A protein surface crowded with charged side chains is awkward to grip: each polar group an antibody buries gives up water and needs a partner in return. The target here, a DUF190 domain-containing protein from Fusobacteriota, poses this problem across helices and loops where acids and lysines mingle with hydrophobic residues.

Target sequence: MELKGDYKELRVLFDGSLEEIILDTLKDSDVIKYAIIPKLKVSWQKGIKHLNTHVWPGEDEVLLVIVEKKRCYELVENFSKLKESLDYNITFDISVRALEYINI

Starting antibody Fv: VH: QVQLVQSGAEVKKPGASVKVSCKASGYTFTSYDINWVRQATGQGLEWMGWMNPYSGFTGYAQKFQGRVTMTRNTSISTAYMELSSLRSEDTAVYYCARFNFRRIGGLLYFDVVWGQGTTVTVSS VL: QSVLTQPPSVSAAPGQKVTISCSGSSSYLRYIAFYWYQQLPGTAPKLLIYSNNQRSSGIPDRFSGSKSGTSATLGITGLQTGDEADYYCGTALFSGTYREVFGGGTKLTVL

Predicted starting complex, target first:
């Protein structure tokens, strides 16, 4: 078994209304391999809402990206800035997993 | 007292490069992003990019990709912005700014400290 | 691509009220916070309003902000001659990567 490079799985759980921004971020970051799990039915703590709409329980989505470590943390920086610029508490959770094995 | 002190005015010829420094004091330099914004005479504010002093990561406005480099020296709490291949339209005041975002409960708190500005004049 | 559009100028008499608009072009901006800066001649910008409607420290309550959809509004009541300045709205733009963007600025004249 040969592992090449140090790869991470970036996982972003986000309010579905943000999908366009998420995909645009990936496009300009030259990320070509990603998946989105759409239409999650979720139950979160009350107080998460949109300024112009209230969705509770809402439909969230999960982005999955497998990328090299340095690239992963560059994406984390960009997504963290998006999160910091959001108006209200909207679902936007970023996590990174180490991968023991990849075949891509 | 939180303070950003920038290097002095520069006069450059087209095609040259300029490197503006921004020395931070009164806070933990690596804890907050430094943003660079410029303003030509009689014009609006133009964002150039951000730099994270802890990681060294940057994000540049598309207009400046390939010409701008933002760096830091954490041992002297100083950020740098270098702009190459200067043109007359790069004549402007260049500001550094410390952005401070905090999220407390559902409220986003934001504060900013600006440097005094550095005038860069590009003339033939 | 013009992301934030402001009127180039507004004017009003001392003691009156003025509003300055900032119209965003992208629908996702309904989820993104807006900021307002005051820039007096020859000085660095000064933060007035953050998170759409929160006053920065030391800003008097005659300055107010609001957001409706993708548009933001700065309100100034009890106008004073010292309020003559350029006013900029700002927000984040996520066209591929994170960016800060400013409106073109609005010159306020107090007559």
């Amino acid at each position: 078994m040969e592992l090449k490079g140090d790869y991470k799985e970036l996982r972003v759980l986000f309010d579905g209304s943000l999908e366009e921004i998420i995909l645009d971020t990936l496009k300009d970051s030259d990320v070509i391999k990603y998946a989105i799990i759409p239409k999650l039915k979720v139950s979160w703590q009350k107080g998460i809402k949109h300024l112009n709409t209230h969705v509770w329980p809402g439909e969230d989505e999960v982005l999955l990206v497998i990328v090299e470590k340095k690239r992963c943390y560059e994406l984390v920086e960009n997504f963290s800035k998006l999160k910091e610029s959001l108006d209200y508490n909207i679902t936007f959770d970023i996590s990174v997993r180490a991968l023991e094995y990849i075949n891509i | 007292q939180v303070q950003l002190v920038q290097s002095g005015a520069e006069v450059k010829k087209p095609g040259a490069s300029v490197k503006v420094s921004c020395k931070a004091s009164g806070y933990t330099f690596t804890s907050y992003d430094i943003n660079w914004v410029r303003q030509a005479t009689g014009q609006g504010l133009e964002w150039m990019g951000w730099m994270n002093p802890y990681s060294g990561f940057t994000g540049y406005a598309q207009k400046f990709q390939g010409r701008v480099t933002m760096t830091r020296n954490t041992s002297i709490s100083t950020a740098y912005m270098e702009l190459s291949s200067l043109r007359s339209e790069d004549t402007a005041v260049y500001y550094c700014a410390r952005f401070n975002f905090r999220r407390i409960g559902g409220l986003l708190y934001f504060d900013v400290v600006w440097g005094q500005g550095t005038t860069v004049t590009v003339s033939s | 691509q013009s992301v934030l559009t402001q009127p180039p100028s507004v004017s009003a008499a001392p003691g009156q009220k003025v509003t300055i608009s900032c119209s965003g072009s992208s629908s996702y901006l309904r989820y993104i916070a807006f900021y307002w800066y005051q820039q007096l001649p020859g000085t660095a910008p000064k933060l007035l309003i953050y998170s759409n409607n929160q006053r920065s420290s030391g800003i008097p309550d005659r300055f107010s902000g609001s957001k409706s959809g993708t548009s933001a509004t700065l309100g100034i009541t009890g106008l004073q001659t010292g309020d003559e300045a350029d006013y900029y709205c700002g927000t984040a733009l996520f066209s591929g990567t994170y960016r800060e963007v400013f409106g073109g600025g609005t010159k306020l004249t107090v007559l």

Antibody residues carry the prefix H: or L: for the heavy or light chain, target residues carry none, and numbering is sequential along each chain. All structures and binding outcomes are computed, and none has been tested by experiment. Each candidate is compared with the parent sequence, the best design so far.

The first candidate, L:G96K in CDR-L3, ranks lower than the starting sequence. Lysine adds length and charge at a flexible glycine, but neither antibody is placed reliably on the target, so contacts cannot explain the result.

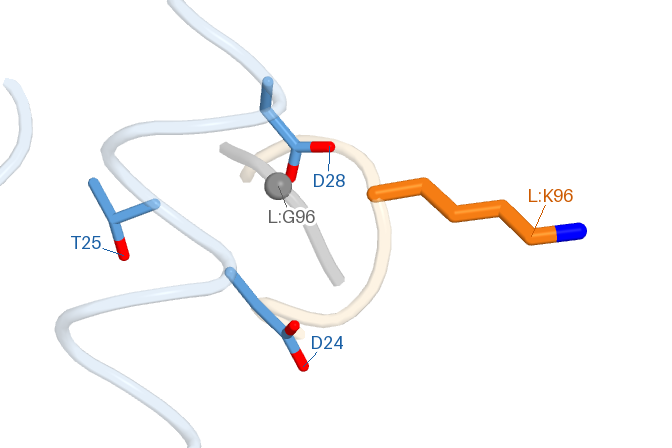
L:G96K is shown with Asp24, Thr25 and Asp28, with the old side chain gray, the new one orange and target residues blue. The close-ups each come from a single predicted structure, whose polar contacts are dashed; the text goes by what most predictions agree on, which may be fewer bonds.

H:N52Y in CDR-H2 also lowers predicted affinity. A small amide becomes a large aromatic ring, and the binding geometry remains too uncertain to interpret.

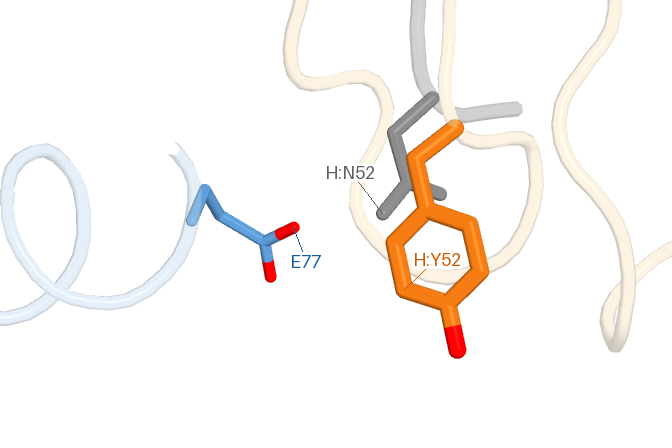
H:N52Y is shown with target Glu77.

With H:L108S in CDR-H3, the modelled interaction gets stronger, and this candidate becomes the parent sequence. The complex now has a credible arrangement, in which H:Ser108 hydrogen-bonds to the backbone of Glu84. A small hydroxyl probably suits this polar spot better than leucine, whose side chain cannot form that bond.

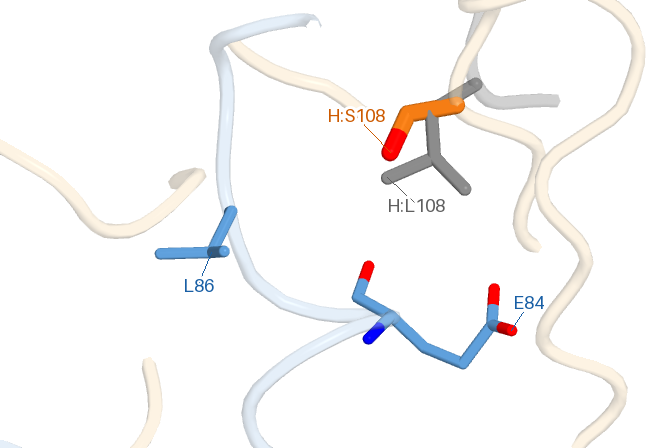
H:L108S is shown with target Glu84 and Leu86.

L:S95H in CDR-L3 is expected to reduce affinity. Serine grazes Asp24 and Lys27, while histidine only brushes Asp28. The cost seems to lie elsewhere: neighbouring L:Gly96 loses its backbone hydrogen bond with Asp24, and packing is lost between H:Phe57 and Glu74 and between L:Tyr31 and Tyr88.

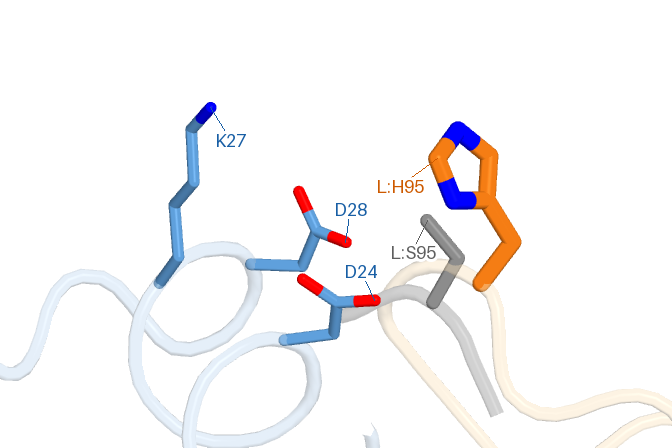
L:S95H is shown with target Asp24, Lys27 and Asp28.

H:G106K in CDR-H3 leaves the ranking about the same and is not kept. Lysine rests against Asn89, which glycine hardly reaches, but H:Phe57 loses contact with Glu77. The gain and loss may cancel.

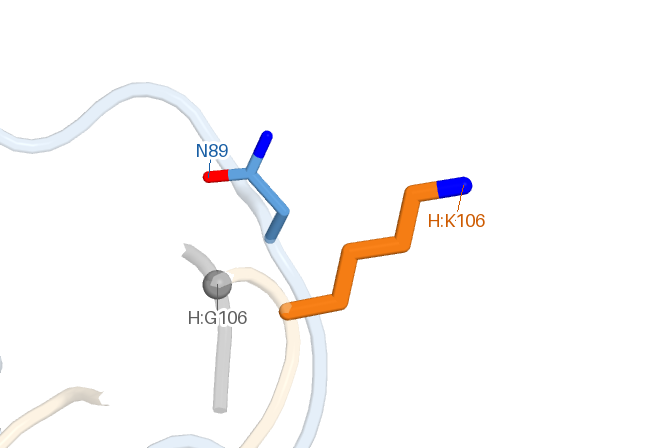
H:G106K is shown with target Asn89.

Predicted affinity is lower with L:Y28K in CDR-L1. Both side chains lie against Ile21, though a flat ring probably covers this hydrophobic residue better than a flexible, charged chain. Hydrogen bonds from L:Gly96 to Asp24 and from L:Thr97 to Asn78 also disappear.

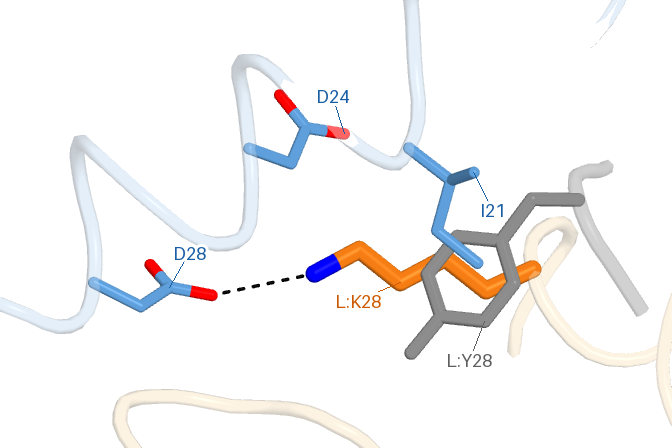
L:Y28K is shown with target Ile21, Asp24 and Asp28.

The H:S108F candidate is less likely to bind, by the model. Phenylalanine gives up serine's bond to the Glu84 backbone and finds no lasting contact in exchange. With leucine and phenylalanine both trailing serine, this position appears to favor a small polar residue over hydrophobic bulk.

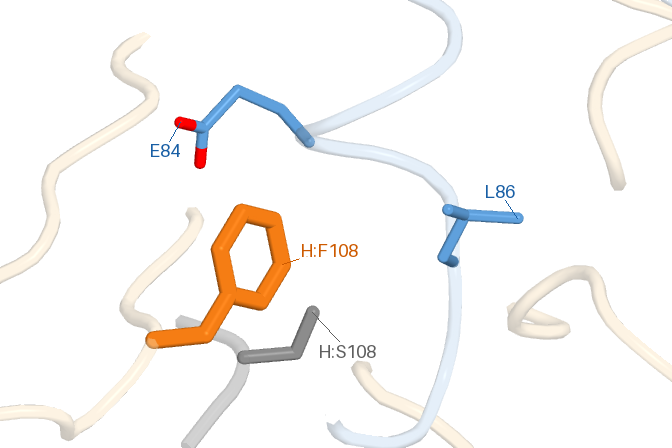
H:S108F is shown with target Glu84 and Leu86.

L:I32V in CDR-L1 ranks lower. The parent's isoleucine sits against Ile21 and Ser85, whereas the valine candidate has no dependable placement on the target. Valine is just one carbon smaller, which suggests that reach matters here, though there are no reliable new contacts to confirm it.

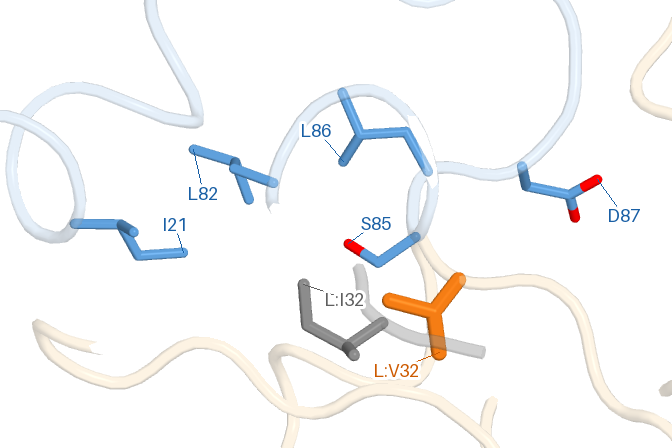
L:I32V is shown with target Ile21, Leu82 and Ser85.

At the same position, L:I32L weakens the modelled interaction. Leucine keeps the Ser85 contact but misses Ile21. L:Phe94 trades Ser85 for Thr25, and the bonds from L:Gly96 to Asp24 and L:Thr97 to Asn78 break, although L:Tyr28 gains contacts with Glu20 and Asp24. Because leucine and isoleucine are isomers, branching shape is the likely cause.

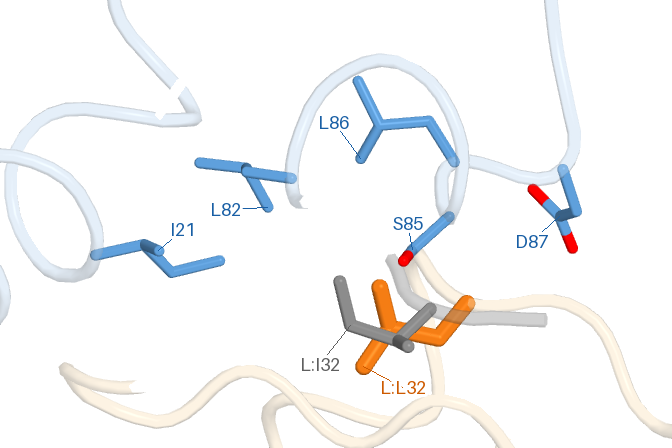
L:I32L is shown with target Ile21, Leu82 and Ser85.

H:F57H in CDR-H2 is expected to reduce affinity. Phenylalanine spreads across Lys70, Tyr73, Glu74 and Glu77 on a target helix, while histidine offers only a hydrogen bond to Glu77. An unfavorable approach between H:Asp33 and Glu77 goes away, but so does the bond between L:Gly96 and Asp24. Charged side chains have hydrocarbon stems, and covering them seems worth more here than the new polar bond.

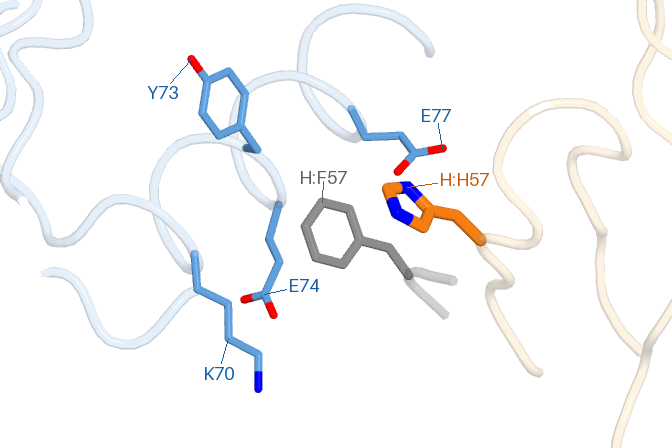
H:F57H is shown with target Lys70, Tyr73, Glu74 and Glu77.

Predicted affinity is essentially unchanged by L:A33G in CDR-L1, so the parent stays. Alanine and glycine make the same backbone-to-backbone hydrogen bond with Ser85, which needs no side chain. Added packing between H:Arg103 and Lys83 brings no evident benefit.

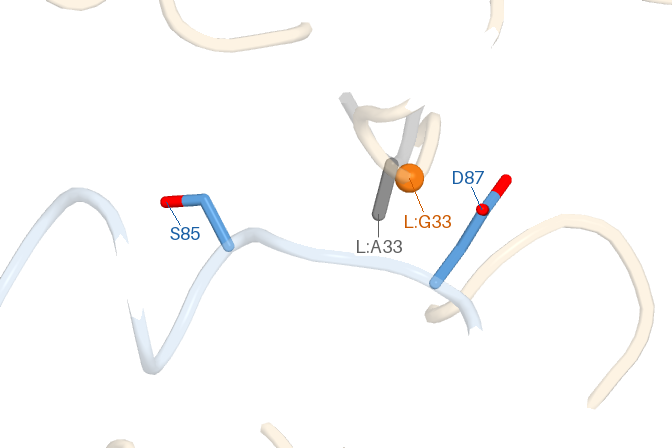
L:A33G is shown with target Ser85 and Asp87.

L:T97S in CDR-L3 ranks about level with the parent and is set aside. Threonine hydrogen-bonds to Asn78, whereas serine merely skims Thr25 and Asn78. That bond appears dispensable, so its loss alone probably does not explain the results for L:Y28K and L:I32L.

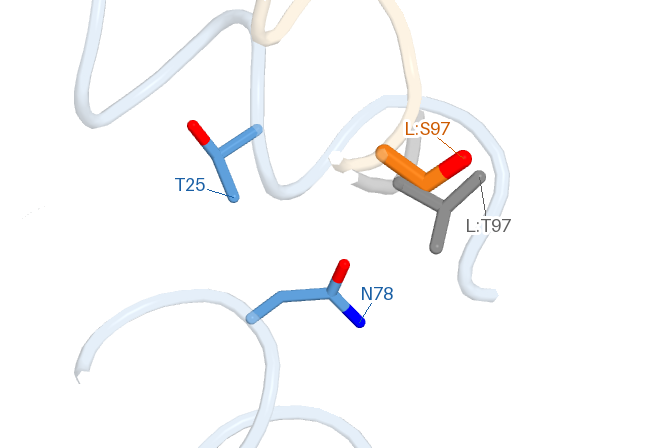
L:T97S is shown with target Thr25 and Asn78.

By the model, L:I32N makes binding less likely. Asparagine replaces packing against Ile21 and Ser85 with a hydrogen bond to Ser85. Nearby, L:Phe94 moves from Ser85 to Thr25 and Asn78, L:Tyr31 leaves Tyr88, and Asp24 bonds to L:Tyr28 instead of L:Gly96. Smaller, differently branched and polar replacements all fall short, suggesting that isoleucine's shape helps seat the surrounding loops.

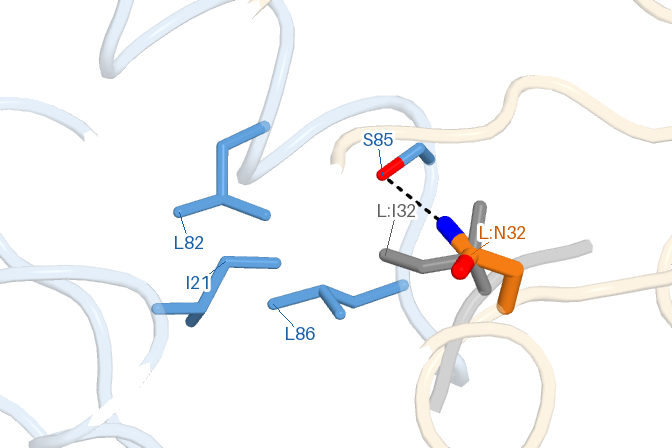
L:I32N is shown with target Ile21, Leu82 and Ser85.

L:A92R in CDR-L3 makes little difference to predicted affinity and is not carried forward. Alanine scarcely meets Ser85, while arginine packs against Lys81 and Ser85 and hydrogen-bonds to both, reaching Lys81 at its backbone. H:Arg103 also gains contact with Lys83. However, the new positive charge sits close to that of Lys81, and L:Thr97 and L:Tyr98 lose their bonds to Asn78, plausibly offsetting the gains.

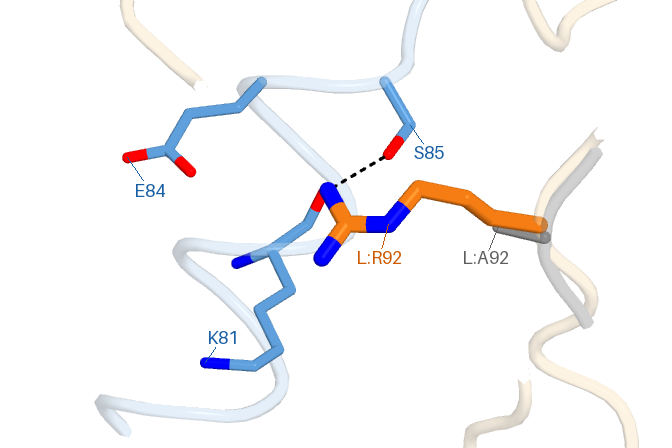
L:A92R is shown with target Lys81, Glu84 and Ser85.

The modelled interaction holds steady with L:A33H, and the parent is retained. Histidine preserves the backbone bond with Ser85 and adds packing and another hydrogen bond there. Since glycine, alanine and histidine fare alike, the main chain seems to do the useful work.

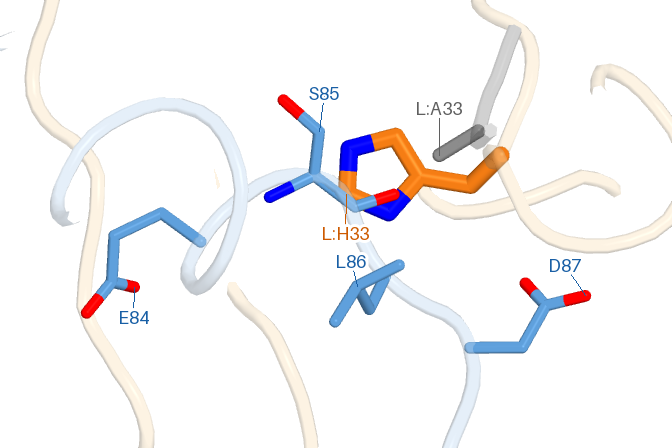
L:A33H is shown with target Glu84, Ser85, Leu86 and Asp87.

H:F101R in CDR-H3 is expected to enhance affinity and joins H:L108S in the parent sequence. Phenylalanine contacts only Glu84, whereas arginine lies along both Glu84 and Ser85, and H:Arg103 gains packing against Lys83. That Lys83 contact also arises in candidates with unchanged rank, so the wider reach of H:Arg101 is the likelier explanation. Its positive charge may also suit the acidic Glu84, although no salt bridge is modelled.

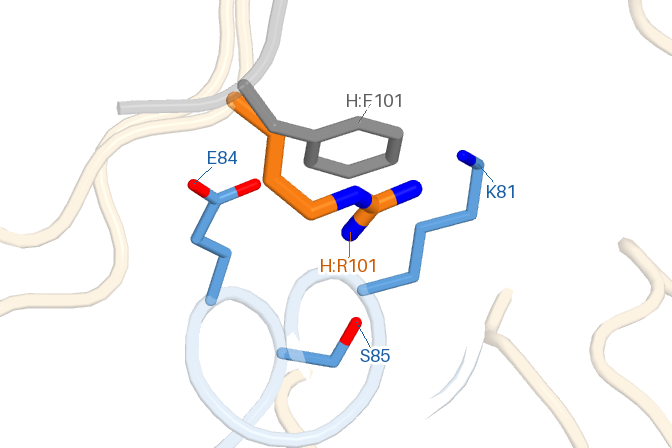
H:F101R is shown with target Lys81, Glu84 and Ser85.

L:R30G in CDR-L1 roughly ties with the new parent and is not adopted. Arginine and glycine each make only glancing contact with Asp87, so the long side chain apparently contributes little.

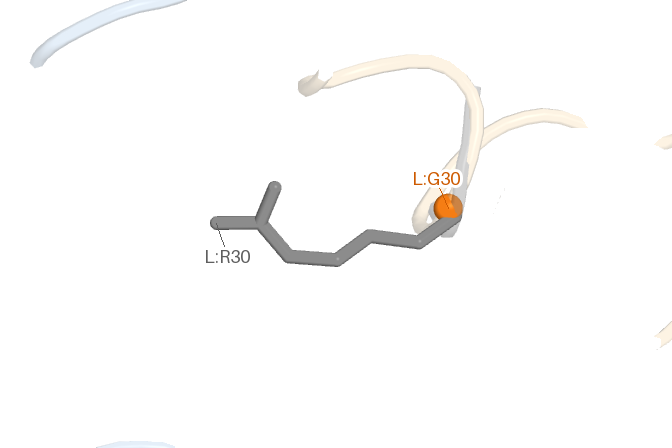
L:R30G is shown with no target residue close enough to draw.

Predicted affinity is higher with L:L93D in CDR-L3, which enters the parent sequence. Neither leucine nor aspartate holds a contact with the target, so the effect appears indirect. L:Tyr31 gains packing against Ser17, and L:Thr97 gains a backbone hydrogen bond to Asp28. H:Arg103 bonds to the backbone of Ile90, giving up its Lys83 packing and its bonds to the Lys83 and Leu86 backbones. The loops may settle differently, but the contacts do not show why.

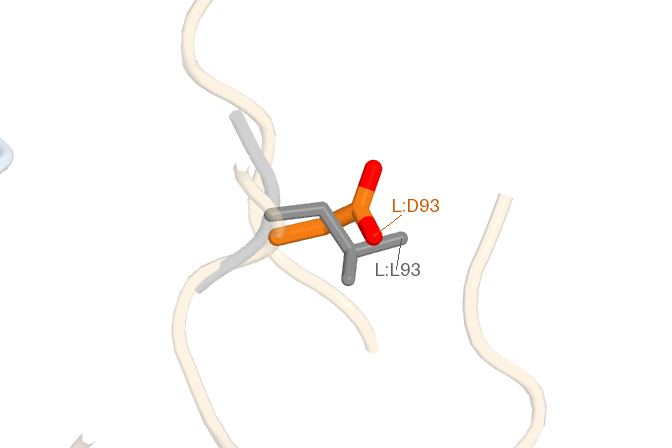
L:L93D is shown with no target residue close enough to draw.

The best design overall is H:L108S+H:F101R+L:L93D. It ranks far higher than the start, and its interface is predicted with moderate confidence.

Final sequence: VH: QVQLVQSGAEVKKPGASVKVSCKASGYTFTSYDINWVRQATGQGLEWMGWMNPYSGFTGYAQKFQGRVTMTRNTSISTAYMELSSLRSEDTAVYYCARFNRRRIGGLSYFDVVWGQGTTVTVSS VL: QSVLTQPPSVSAAPGQKVTISCSGSSSYLRYIAFYWYQQLPGTAPKLLIYSNNQRSSGIPDRFSGSKSGTSATLGITGLQTGDEADYYCGTADFSGTYREVFGGGTKLTVL

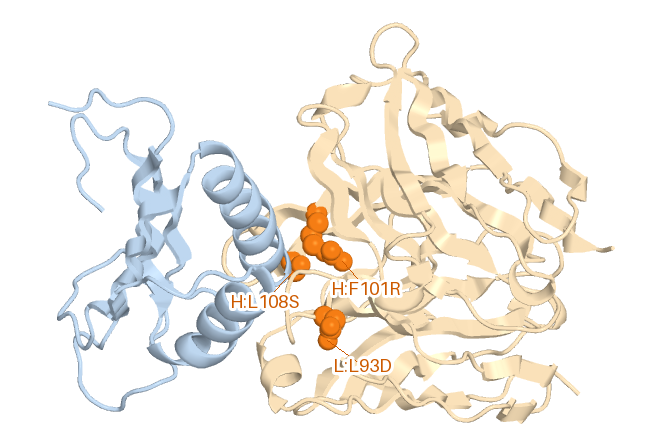
The whole final complex is shown with the target pale blue, the binder pale orange and side chains that differ from the start as orange spheres.

The predictions favor a binder that closes around the helix end at Glu84 and Ser85. In CDR-H3, that means a small hydrogen-bonding residue such as H:Ser108 and a long, positive one such as H:Arg101, with H:Arg103 reaching the backbone of the following target loop. From the light chain, they favor the precise hydrophobic shape of L:Ile32, a backbone bond from L:Ala33 to Ser85, and aspartate over leucine at L:93, outside direct contact.

On either side, the model prefers the aromatic rings of H:Phe57, across the helix from Lys70 to Glu77, and L:Tyr28, against Ile21. Packing by L:Tyr31, L:Phe94 and H:Trp50 adds to the modelled interface, as do salt bridges from H:Asp33 to Lys81 and L:Lys67 to Asp87, though no mutation tests these residues.

The predictions argue against hydrophobic bulk at H:108, reshaping L:Ile32, placing histidine at L:95, and trading broad packing for a lone hydrogen bond. Extra contacts from larger side chains at H:106, L:33 or L:92 bring no clear predicted gain.